# Reshaping a minibinder around an arginine loop

An arginine projects from a loop of the target, a DUF1847 domain-containing protein from a Bacteroidia bacterium. Valine, glycine and isoleucine flank it, and a neighbouring helix offers two lysines, a methionine and a tryptophan.

Target sequence: MESEEKKIADAAAIYGYSREDLSTMEQARDAMRANEDRIAEIRAWAHNAGIKKIGIAHCAGLAKEATLVQELLSSEFDTLLAGCKVGRIKLDDLLNDGSQTLACNPIGQVKMLEKWGSQLNIVVGLCLGHDMIFNSHSHVPTTTLIVKDRKFKHNPMQALAQKQEL

Starting 78-residue minibinder: SSPEDERRIREIVELFRRITGSSARDPELARLLRDAFKDNEGKPELERRYNLMIYIEMISPDLSDEDLEALARIFLGQ

The two are predicted to dock like this:
Amino acid sequence: MESEEKKIADAAAIYGYSREDLSTMEQARDAMRANEDRIAEIRAWAHNAGIKKIGIAHCAGLAKEATLVQELLSSEFDTLLAGCKVGRIKLDDLLNDGSQTLACNPIGQVKMLEKWGSQLNIVVGLCLGHDMIFNSHSHVPTTTLIVKDRKFKHNPMQALAQKQEL
Amino acid sequence: SSPEDERRIREIVELFRRITGSSARDPELARLLRDAFKDNEGKPELERRYNLMIYIEMISPDLSDEDLEALARIFLGQ
């Protein structure tokens, strides 16, 4: 005779949810802030999750914004900024293009944050493709705060609004 | 860590202090460097250099390329 608790656990597993996934969802529900911004929600989620170390991965062009995010979180959490040129690797080593240009290095950003012991990673304006690589290699909870959109100053909702005007 | 590793650690910490003007991070840097020597034992030079740069940038992300190169040369024994 199955208990109701076992039937509920079996249903979540059938849908493909791990216990860790369900914990993430419960903490997100508890962190919901109807009249506050996403930074407040992230702070509440991290607090409720018992997180002490928050990593912030950013592009060079958003260093000021990433620093502000760090400042807003540092009263409660240990934080580390991981800039996109970390490790100082050459683009030529990756793409064989003959240049002396430093590569954006999303894998290096993950490596730095993992070595430091990050428990939550916040993505701040990584370029297209680099955010894909970062997200696919990060093994801790990872959330995007800012999406890079140079034309609309990182507000892609504005792009949609402009298209509706046409 | 070996006596040679400890000598290089002291040299890196001293140079880092001169570059940054501060000894405040000396214990943290020394700890990271001991881990770096241990973790990179036997690895190719390119990998050891890369990992060192990541460790230093964790402590001081604003170092110039020239300063990072100088610290890396000591770590690599060059």

Nothing here is measured; every structure and outcome is computed.

The binder initially lays helix 3 across the site, with its E57 and D65 meeting target R88. Each candidate makes two changes to the running best, which begins as this design.

## E57→L and P61→E

Does the E57→L, P61→E variant enhance binding? No, predicted binding falls sharply. Binder E57 touches target V86, hydrogen-bonds to the G87 backbone and forms a salt bridge with R88. Leucine's side chain can make neither polar bond. P61, in a binder loop, only grazes R88. The candidate has no reliable placement, and neither change can be blamed alone.

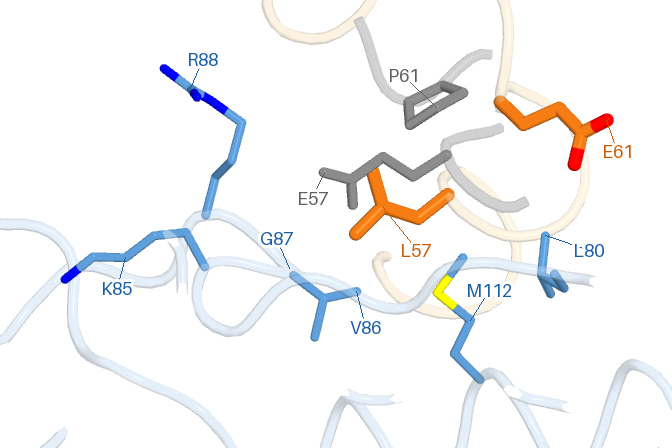
E57→L and P61→E near target V86, G87 and R88, with old side chains gray, new ones orange and target residues blue. Each close-up shows one of several predicted models, with close polar atoms joined by dashes; the text counts only contacts that most of the models share.

## I54→Y and D65→N

Would I54→Y with D65→N hurt how this binder sticks? Yes, it is predicted to hurt badly, leaving the binding geometry uncertain. I54, on helix 3, nestles against target V86 and M112, where tyrosine may be too bulky. On helix 4, asparagine removes the charge that pairs D65 with target R88.

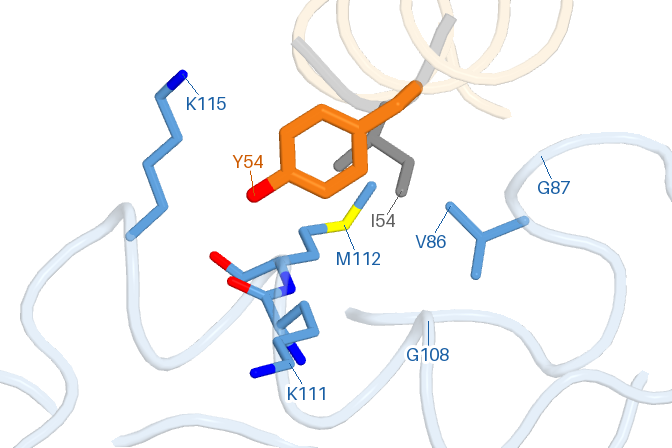
I54→Y beside target V86 and M112.

## Y50→F and L63→Q

Say we put Y50→F and L63→Q into the binder: gain, loss or no real change? A predicted loss, with no dependable pose. Y50, on helix 3, rests against target G87, I89 and K111 and hydrogen-bonds to N105. Phenylalanine keeps the ring but lacks the bonding hydroxyl. Binder loop residue L63 bonds to target R88 through its backbone, so glutamine's effect is harder to infer.

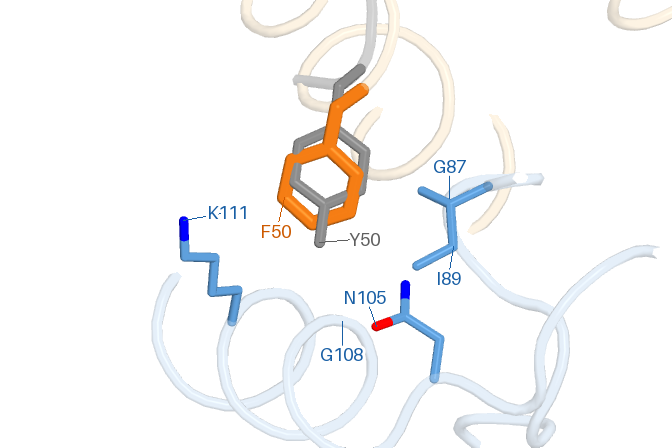
Y50→F among target G87, I89, N105 and K111.

## Y50→F and Y55→D

Are Y50→F and Y55→D bad news for binding? Yes, modelled binding suffers. The hydroxyl at position 50 disappears again, along with the helix 3 tyrosine that leans on and hydrogen-bonds to target K115. Aspartate could in principle pair with that lysine, but no trustworthy pose shows it doing so.

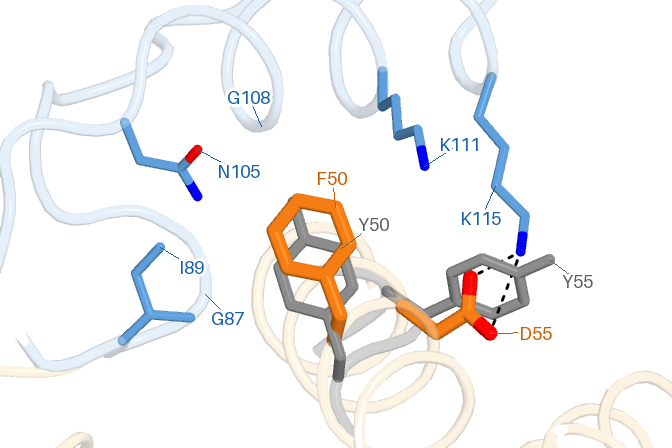
Y50→F and Y55→D with target N105, K111 and K115.

## D39→V and E57→S

Could D39→V and E57→S cost the binder some grip? Yes, the predicted grip loosens. D39, on helix 2, forms a salt bridge with target K115, as E57 does with target R88. The new contacts are uncertain, but removing two acids facing a positive surface is a plausible cause.

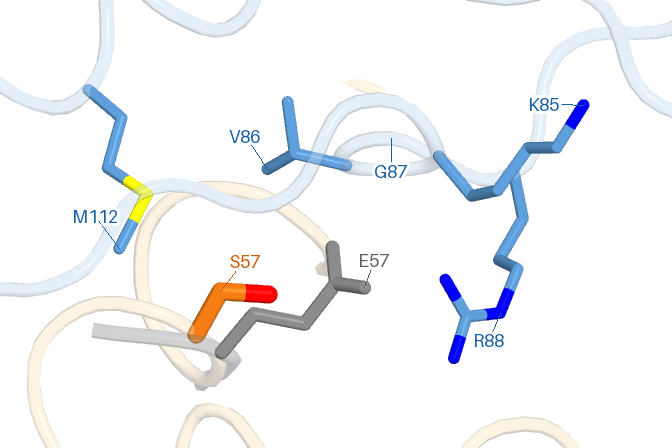
E57→S near target V86, G87 and R88.

## M58→E and S64→N

Does pairing M58→E with S64→N enhance binding? No, it greatly reduces computed binding, and no clear pose emerges. M58, on helix 3, fits against target M112, K115 and W116. Despite the lysine, this largely greasy patch probably suits methionine better than a charged group. S64, in the binder loop, only brushes target R88, though its change may contribute.

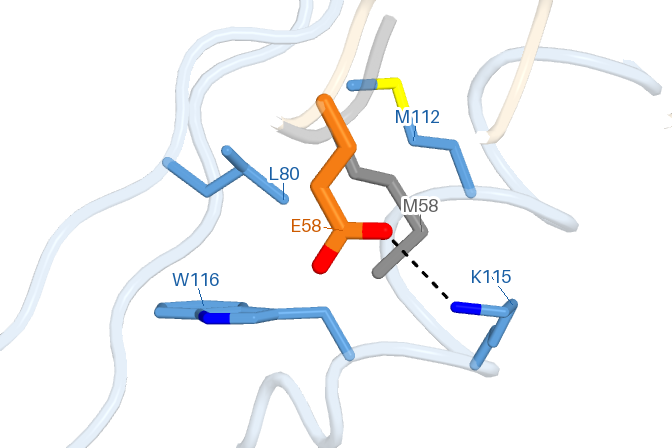
M58→E facing target M112, K115 and W116.

## R25→K and I56→V

Would R25→K and I56→V hurt binding? No, they are predicted to help. Neither position, on helices 2 and 3 respectively, holds a steady target contact before or after. Target G87 now touches binder I54 instead of M53, but the contacts do not clearly explain the gain. Both changes enter the running best.

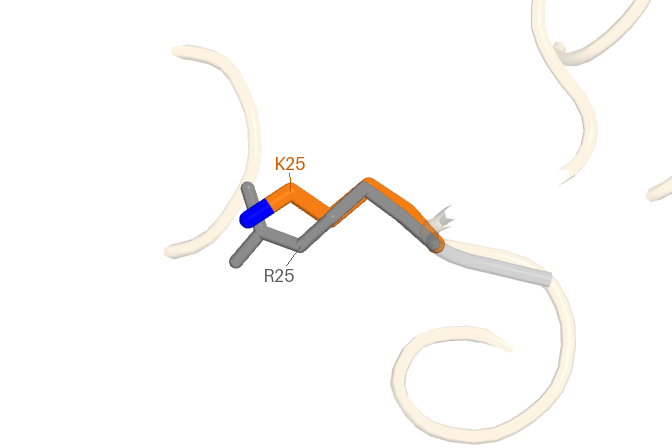
R25→K, with no target residue close enough to draw.

## D35→I and E57→Q

Suppose we introduce D35→I and E57→Q: gain, loss or no real change? A computed loss. Position 35, on helix 2, has no lasting target contact either way. Binder Q57 still bonds to the target's G87 backbone and touches R88, but loses the salt bridge and the V86 contact. Nearby packing shifts, and binder L63 loses its backbone bond to R88. Since glutamine is about glutamate's size, the missing charge is the likeliest cause.

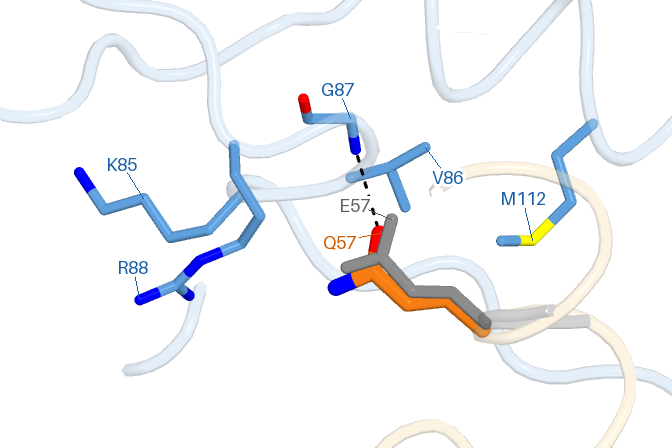
E57→Q beside target V86, G87 and R88.

## N40→S and M53→Y

Do N40→S and M53→Y spell trouble for binding? No, predicted binding rises. On helix 3, M53 touches only target R88, whereas tyrosine covers both G87 and R88. A flat ring plausibly suits the backbone that glycine leaves exposed. Binder D35 also gains contact with target K115. Position 40, on helix 2, makes no steady target contact, though its contribution is not isolated. Both changes carry forward.

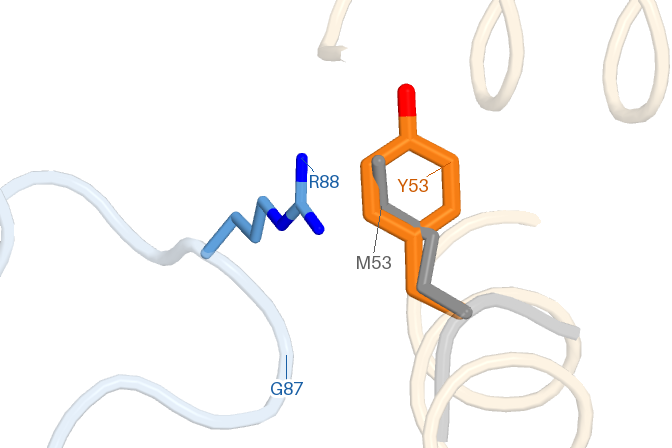
M53→Y with target G87 and R88.

## L63→D and S64→G

Could L63→D and S64→G weaken the binder's hold? Yes, the modelled hold weakens greatly, and the placement becomes unreliable. L63 reaches target R88 through a backbone bond, while S64 scarcely meets it. Trading leucine for a charge and adding a flexible glycine may unsettle the loop that positions this backbone.

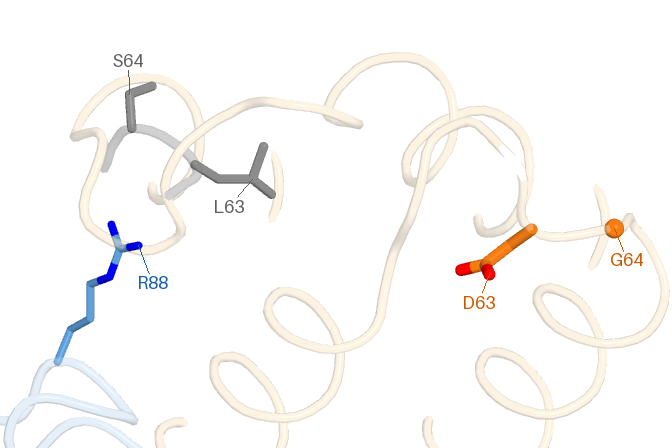
L63→D and S64→G near target R88, laid onto the earlier design's pose.

## E57→Y and D65→T

Does the E57→Y, D65→T variant bind better? No, it is expected to bind less well. Binder Y57 hydrogen-bonds to the target's G83 backbone and touches V86 and M112, while binder T65 hydrogen-bonds to target R88. These contacts apparently cannot replace both salt bridges to R88. Elsewhere, binder D35 releases target K115, and binder N51 switches its hydrogen bond from target K111 to K115.

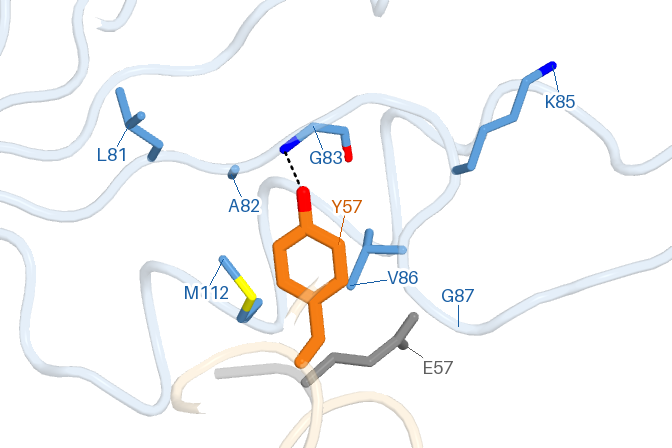
E57→Y among target G83, V86 and M112.

## Y50→H and P61→S

Would Y50→H with P61→S hurt how the binder sticks? Yes, the predicted damage is large. The smaller histidine keeps contact with target I89 and bonds to the G87 backbone, but loses N105 and K111. Binder S61 lacks the backbone bond to target R88 that P61 makes in the running best, and binder E57 loses its packing against target V86 and R88. Either change could be responsible.

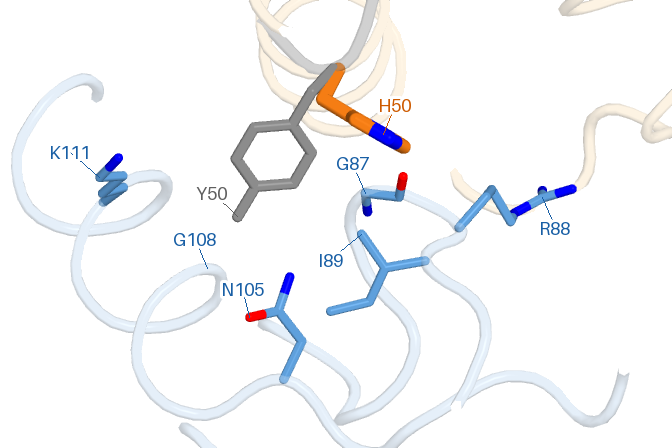
Y50→H near target G87, I89, N105 and K111.

## E11→R and D35→E

Say we make E11→R and D35→E: gain, loss or no real change? A predicted gain. Position 11, on helix 1, has no steady target contact in either form, and E35 gives up the packing and salt bridge that D35 makes with target K115. The contacts do not explain this result. Both changes join the running best.

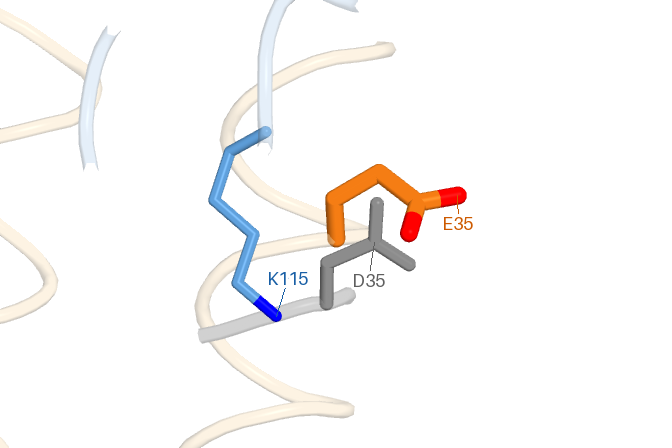
D35→E with target K115.

## Y55→Q and E57→L

Are Y55→Q and E57→L bad news for binding? Yes, computed binding suffers heavily, with no credible pose. Glutamine removes the ring lying against target K115, and leucine again forfeits the polar bonds to target G87 and R88. Both losses may matter.

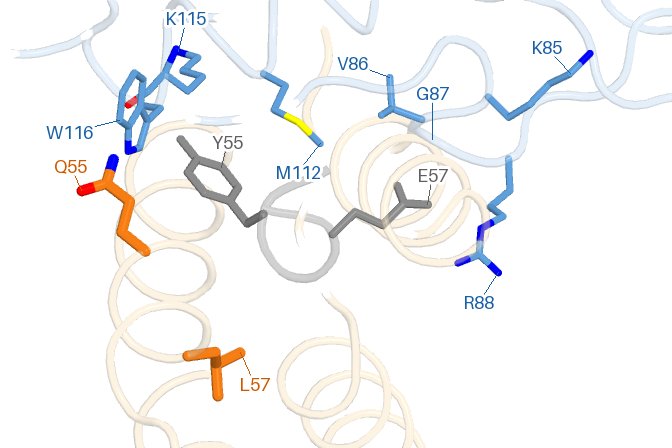
E57→L and Y55→Q near target G87, R88 and K115, laid onto the earlier design's pose.

## Y50→F and E57→L

Could Y50→F and E57→L cost the binder some grip? Yes, the predicted grip loosens drastically. The new arrangement is uncertain, but both changes keep hydrophobic bulk while removing polar groups, suggesting that bulk cannot replace the bonds to target N105, G87 and R88.

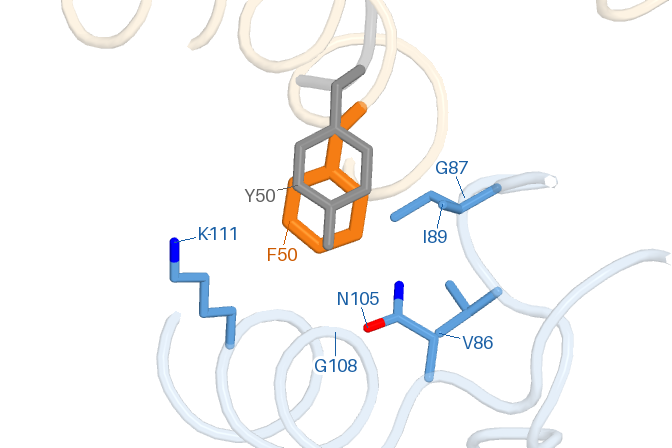
Y50→F beside target G87, I89 and N105.

## What this target wants

The overall best carries E11→R, R25→K, D35→E, N40→S, M53→Y and I56→V. It is predicted to bind far better than the start, with a confidently modelled interface.

Final sequence: SSPEDERRIRRIVELFRRITGSSAKDPELARLLREAFKDSEGKPELERRYNLYIYVEMISPDLSDEDLEALARIFLGQ

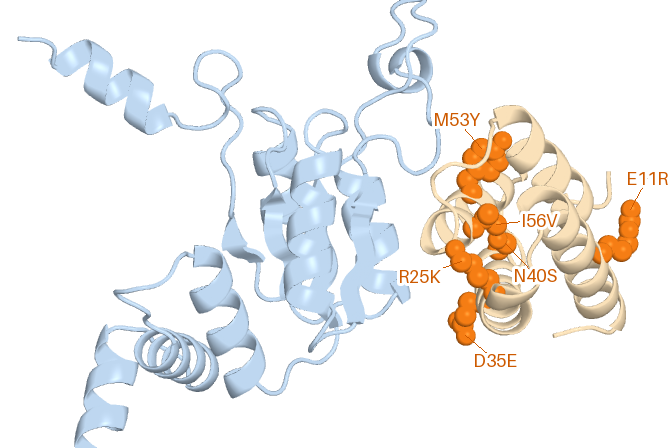
The final complex, with the target pale blue, the binder pale orange and side chains that differ from the start as orange spheres.

The predictions favor surrounding target R88 with binder acids at 57 and 65, backbone bonds from P61 and L63, and packing from Y53 and L68. Along helix 3, they favor tyrosine at 50 to reach target N105, and hydrophobic I54 and M58 against the target's V86, M112 and W116 patch. Binder N51 hydrogen-bonds to target K111, while the binder's acidic D39 and aromatic Y55 engage target K115.

They disfavor removing the acids around R88, charging position 58, enlarging 54 or altering the binder loop. Every candidate replacing binder Y50 or E57 fares worse. Because changes always come in pairs, each single-position preference remains an inference.